Biochemist: We start with a nanobody against a DUF4440 domain-containing protein from Bacteroidota.

The target sequence: MKLPGRNNMLLLGLTISLTASAQVSQESELYKTIVELDNTYFTAYNECDMATQAAMYSEDLEFYHDMGGLNTSKEQIIKSIEKNICGKVTRELVEGSVEVHEIPGFGAIEIGMHKFYNNQEPNVASKASKFITVWKNEDSNWKISRVISLHKN

The starting nanobody: EVQLVESGGRLVRTGGSLRLSCAASGFTFSTYRMGWFRQAPGKEREVVAAILRSGKATWHADFVKGRFTISRDNAKNTVYLQMNSLKPEDTAVYYCAASSTTDGPRPEKFDYWGQGTQVTVSS

How does it sit?

Structural biologist: Every structure and outcome here is computed from models of the complex, not measured. Numbering runs sequentially along each chain, with no antibody scheme.

In the binder's CDR2, L52 rests against target E47 and C48, R53 forms a salt bridge and a backbone hydrogen bond with E47, and W59 lies on the target loop carrying N119 and P122. In CDR3, T102 hydrogen-bonds to target N46. Several binder residues surround target E92: R106 and K109 form salt bridges, G104 offers a backbone hydrogen bond, and D103 sits against it despite their shared negative charge.

Biochemist: What does D103N do in the first round?

Structural biologist: Predicted affinity is far lower. Removing a negative charge beside target E92 looks attractive, yet the variant cannot be placed reliably on the target. The contacts don't explain this; perhaps aspartate helps shape CDR3. The starting design remains the parent, the design on which the next edit is made.

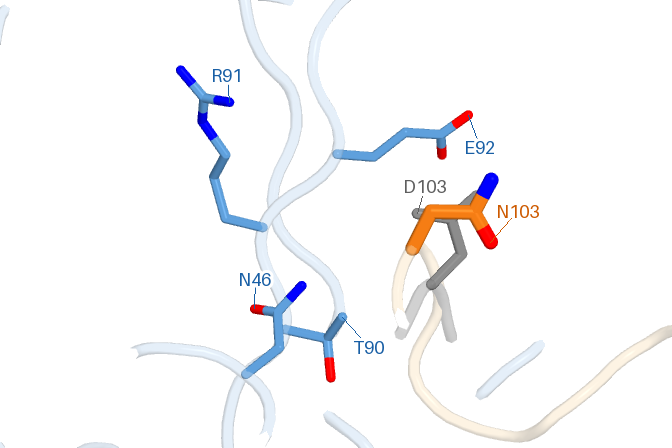
D103N near target N46, T90, R91 and E92, with the old side chain gray, the new one orange and target residues blue. Only one of the repeated predictions is pictured each time, with dashes for its possible hydrogen bonds; some don't hold up in repeat predictions, and the text doesn't count them.

Biochemist: And T102N+D103G+G104K?

Structural biologist: That is expected to hurt badly. These positions touch target N46, E47 and E92 in the parent, and no dependable pose emerges afterward. Moving a glycine may change how the loop bends, but the edits can't be separated.

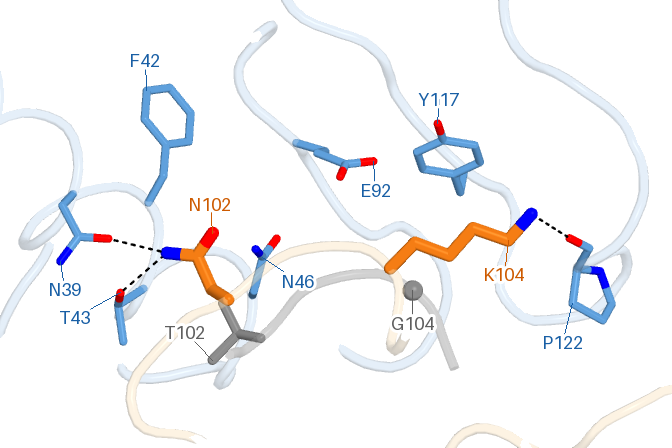
T102N and G104K, with target N46, E92 and Y117.

Biochemist: What about D103Q alone?

Structural biologist: It is predicted to bind far more weakly. Aspartate lay against target E92, while glutamine gives no trustworthy placement. With both neutral amides faring poorly, I infer that the carboxylate itself matters.

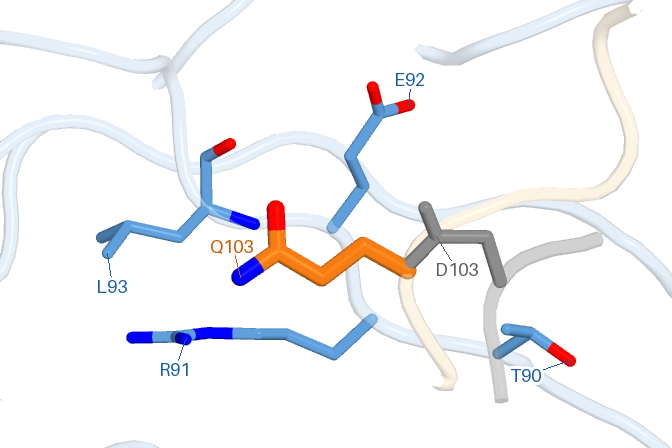
D103Q beside target T90, R91, E92 and L93.

Biochemist: How does L52F, in CDR2, fare?

Structural biologist: Predicted affinity is higher. Leucine touched target E47 and C48; phenylalanine lies against N46 and E47, where a broad, flat ring may cover the surface better. The gain comes even though binder T102 loses its backbone bond to target N46 and binder R106 stops packing against target Y117. This becomes the parent.

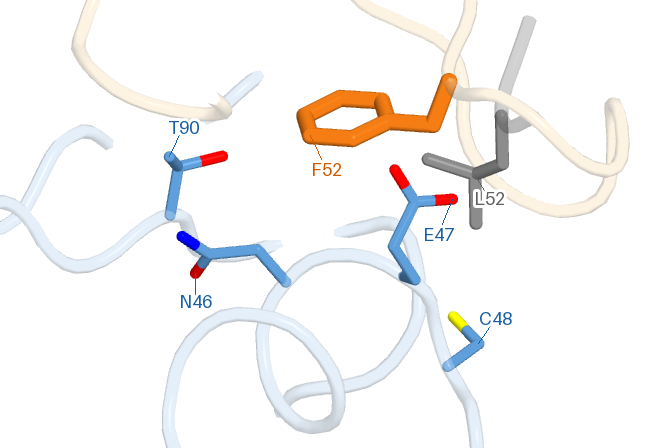
L52F with target N46, E47, C48 and T90.

Biochemist: What happens with S54H+K56V+T102L?

Structural biologist: Much weaker binding is predicted, with no reliable pose. In the parent, S54 grazes target E47, K56 leans on C48, and T102 hydrogen-bonds to N46. Leucine lacks threonine's hydroxyl, which is one possible cost.

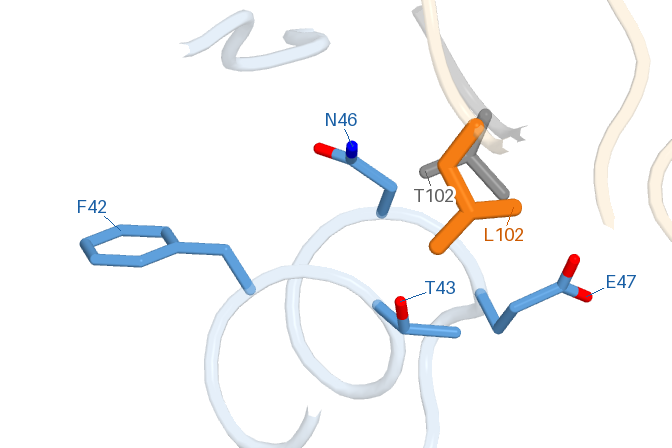
T102L near target T43, N46 and E47, with the variant laid onto the parent's pose.

Biochemist: And R53K+T102A+D103S?

Structural biologist: Predicted affinity is much lower. Lysine keeps the backbone bond and packing at target E47 but loses the salt bridge. Alanine touches target T43 and N46, bonding to N46 through its backbone where threonine used its side chain. Serine leaves target E92 and only brushes T90. Keeping a charge, as R53K does, need not keep a salt bridge.

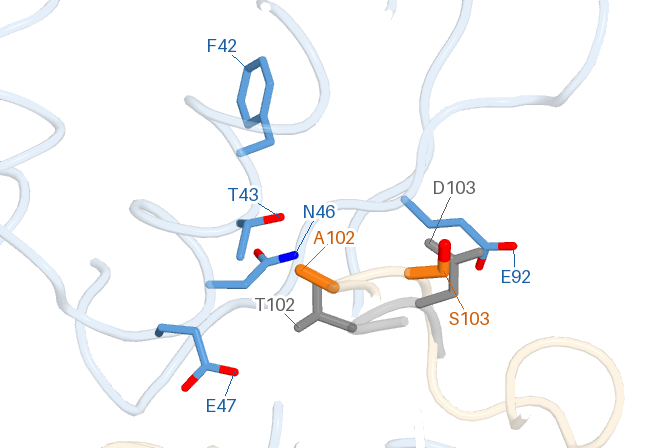
T102A and D103S among target T43, N46, E47 and E92.

Biochemist: Suppose the combination is F52S+R53K+T102A?

Structural biologist: It is expected to hurt greatly, and the binder's position becomes uncertain. The ring, guanidinium and hydroxyl that met target N46 and E47 all go at once, plausibly leaving that patch poorly held.

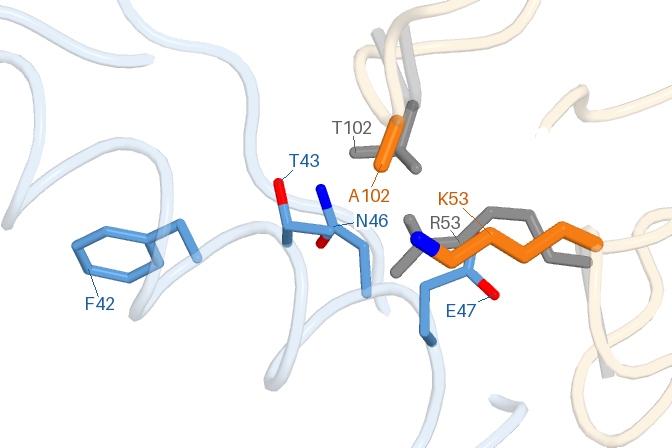
T102A and R53K with target F42, T43, N46 and E47.

Biochemist: What does R106N do by itself?

Structural biologist: The variant is predicted to bind far more weakly. This CDR3 arginine paired with target E92 and hydrogen-bonded to Y117, though near the target's positive K115. Asparagine yields no convincing pose, probably because it has neither the reach nor the charge.

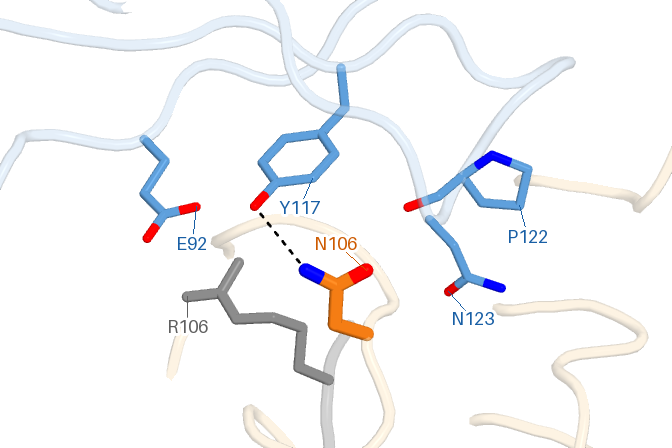
R106N with target E92, Y117, P122 and N123.

Biochemist: How about A57R+W59T+D103R?

Structural biologist: Predicted affinity is far lower. R57 packs against target C48, which alanine only grazed. T59 keeps target N119 but loses tryptophan's contact with P122. R103 merely skims target E92, where aspartate packed, so reversing the charge creates no salt bridge. Some backbone bonds appear elsewhere, but those from binder R53 to target E47 and binder G104 to target E92 disappear.

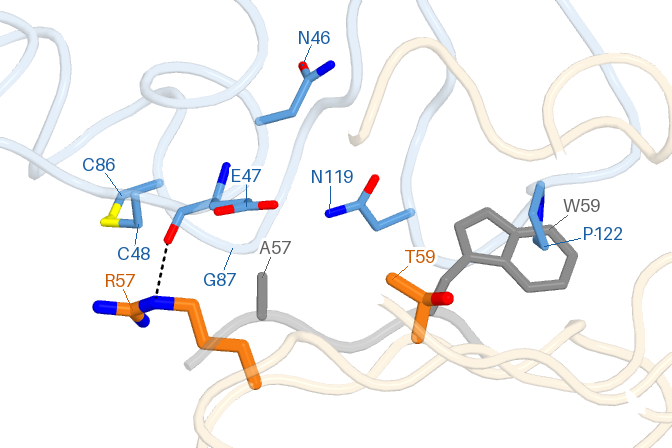
W59T and A57R with target C48, G87, N119 and P122.

Biochemist: And F52H+S54L+A57S, all in CDR2?

Structural biologist: Together they are expected to hurt severely. F52 covered target N46 and E47, while S54 and A57 made only glancing contacts. A smaller, more polar ring may fit less well, but there is no credible pose to check that against.

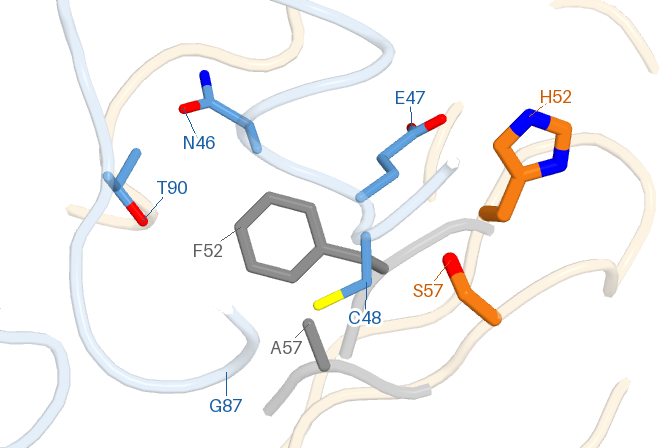
F52H and A57S near target N46, E47, C48 and G87.

Biochemist: What comes of F52V+R53F+S54K?

Structural biologist: Binding is predicted to be much weaker, and the placement is unresolved. Valine shrinks the side chain on target N46 and E47, and phenylalanine cannot replace arginine's salt bridge to E47. A lysine next door apparently doesn't compensate.

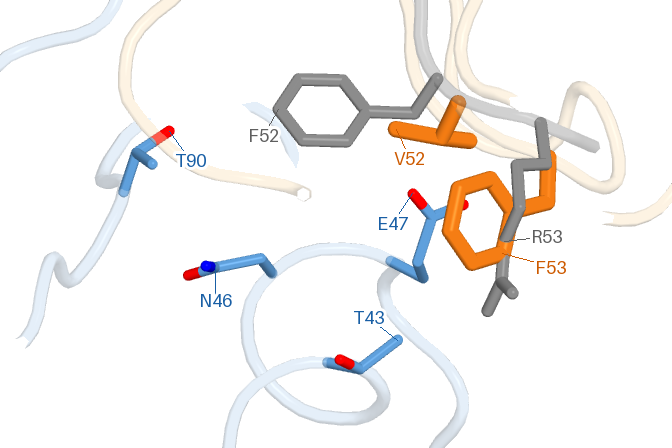
R53F and F52V with target T43, N46, E47 and T90.

Biochemist: And the round with F52G+R106Q+E108G?

Structural biologist: Its predicted affinity is far lower, with no settled pose. Binder E108 had no consistent target contact, but the other edits remove both the ring on target N46 and E47 and a salt bridge to E92. New glycines might also loosen the loops.

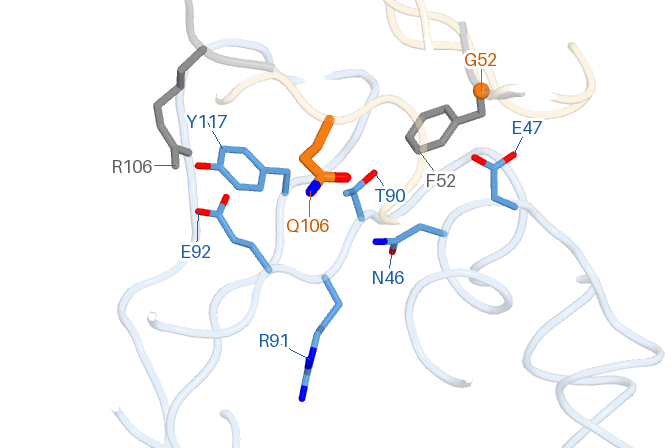
R106Q and F52G near target N46, E47, E92 and Y117, with the variant overlaid on the parent's pose.

Biochemist: What about F52S+T102A+R106F?

Structural biologist: That set is predicted to bind much more weakly. It removes the ring and hydroxyl facing target N46, along with a positive charge facing E92. Any of these could matter, and the model is too uncertain to show new contacts. The parent still carries only L52F.

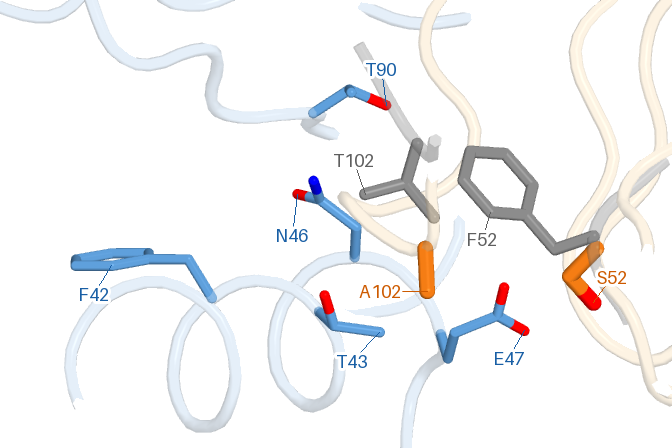
T102A and F52S near target N46, E47 and T90, with the variant placed on the parent's pose.

Biochemist: How does A57Q+T58Q+G104H fare?

Structural biologist: It is predicted to bind far more tightly. Binder A57 and T58 hardly reached the target. Now Q57 hydrogen-bonds to the backbone of target G87, K88 and V89, bonds to N119, and packs against G87 and T90. Glutamine's amide both donates and accepts hydrogen bonds, which should suit exposed backbone.

Q58 bonds through its own backbone to target N119, and H104 keeps glycine's backbone bond to target E92 while adding packing against Y117. Elsewhere, binder F52 reaches target T90 and framework D62 engages target N123, though binder R106 loses its bond to Y117. The three edits share the credit, and all join L52F in the new parent.

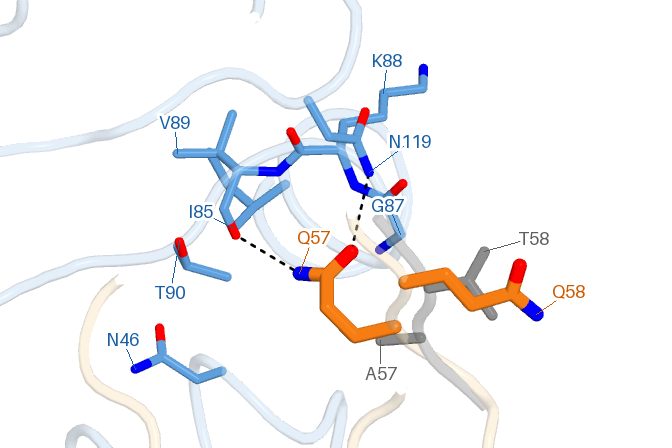
A57Q and T58Q with target G87, K88, V89, T90 and N119.

Biochemist: From there, what does Q57H+Q58N+D103Y do?

Structural biologist: Predicted affinity is much lower. H57 rests on target C48 in place of glutamine's hydrogen-bond network, and N58 loses target N119. Y103 still touches target E92 and adds a bond to the backbone of L93. The binder shifts, and its R33 gains a salt bridge with target E47, but these gains apparently fall short.

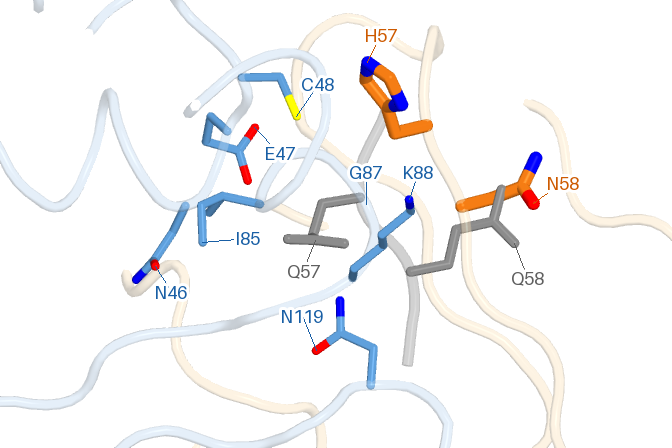
Q57H and Q58N with target C48, G87, K88 and N119.

Biochemist: And Q57L alone?

Structural biologist: It is expected to hurt a great deal. Leucine's side chain cannot hydrogen-bond, and it settles on target C48 instead of G87 and T90. Again the pose moves: binder R33 pairs with target E47 while R53 loses that salt bridge, and binder F52 leaves target N46 and T90. This single edit suggests that Q57's polar network anchors the arrangement.

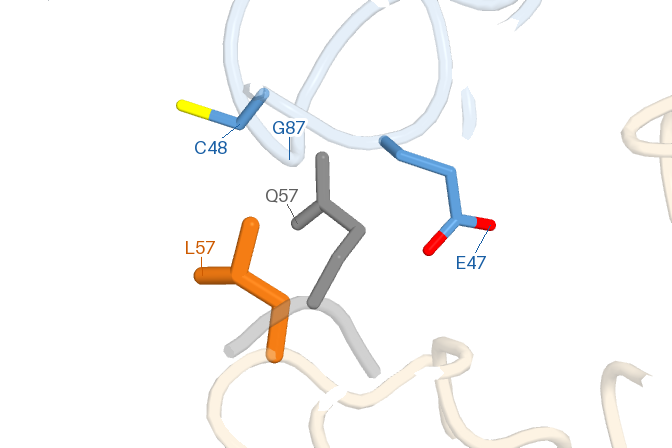
Q57L near target E47, C48 and G87, with the old binder laid onto the new pose.

Biochemist: What happens with K56D+D103Y+R106H?

Structural biologist: Far weaker binding is predicted, without a dependable pose. K56 lay on target C48, while D103 and R106 met E92. Trading two positive side chains for an acid and a mostly neutral histidine probably suits this site, with its two glutamates, poorly.

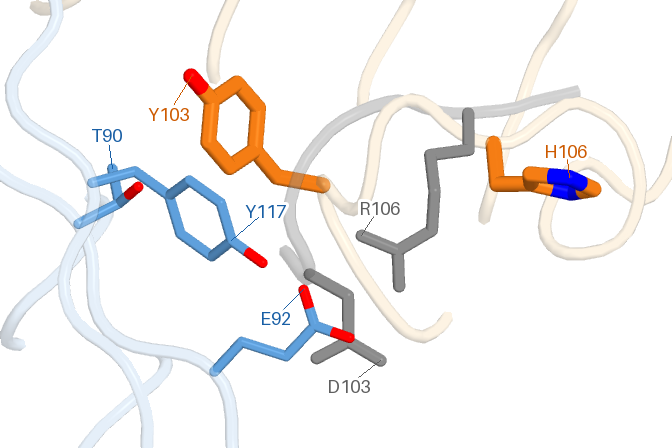
D103Y and R106H near target T90, E92 and Y117, with the variant superimposed on the parent's pose.

Biochemist: And R53Y+Q58N+T102Y?

Structural biologist: Predicted affinity is far lower. In the parent, these positions bond to target E47, N119 and N46, respectively. Y53 cannot form a salt bridge and Y102 may crowd the target helix, though no reliable placement exists to confirm that.

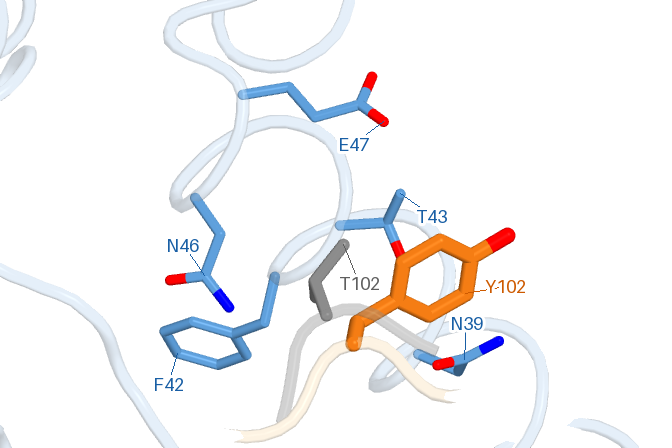
T102Y with target N39, F42, T43, N46 and E47.

Biochemist: Which design comes out best overall?

Structural biologist: The one carrying L52F+A57Q+T58Q+G104H. It is predicted to bind far more tightly than the start, and its interface is modelled with confidence.

Its sequence: EVQLVESGGRLVRTGGSLRLSCAASGFTFSTYRMGWFRQAPGKEREVVAAIFRSGKQQWHADFVKGRFTISRDNAKNTVYLQMNSLKPEDTAVYYCAASSTTDHPRPEKFDYWGQGTQVTVSS

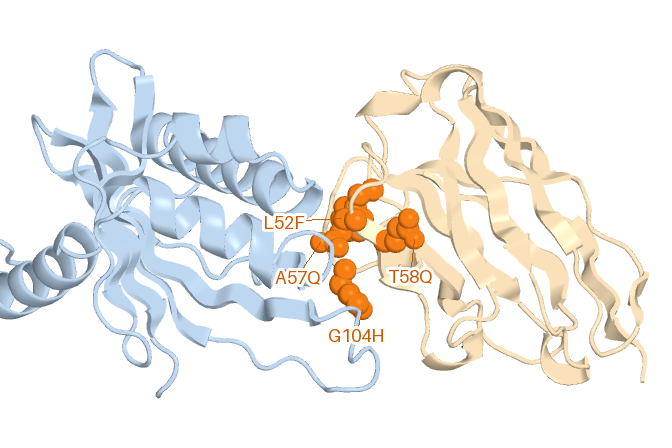
The whole final complex, with the target pale blue, the binder pale orange and side chains that differ from the start as orange spheres.

Biochemist: So what does this target want from a binder?

Structural biologist: The predictions favor phenylalanine at binder position 52, covering target N46, E47 and T90, and glutamine at 57, bonding to N119 and the target backbone from G87 to V89. Around target E92 they favor a long, positive arginine at 106 and, for unexplained reasons, aspartate at 103. Single edits support those four choices.

Other preferences rest on contacts and combined edits: R53 and K109 to pair with target E47 and E92, the small hydroxyl of T102 for target N46, and rings at W59 and H104 for target P122 and Y117. Binder Q58 bonds through its backbone, so its side-chain needs are less clear.

The predictions argue against making position 57 hydrophobic, shortening the arginines, stripping the ring from 52, or neutralizing D103 merely because it sits beside another acid. The favorable rounds put larger side chains at the interface while preserving the salt bridges to both target glutamates.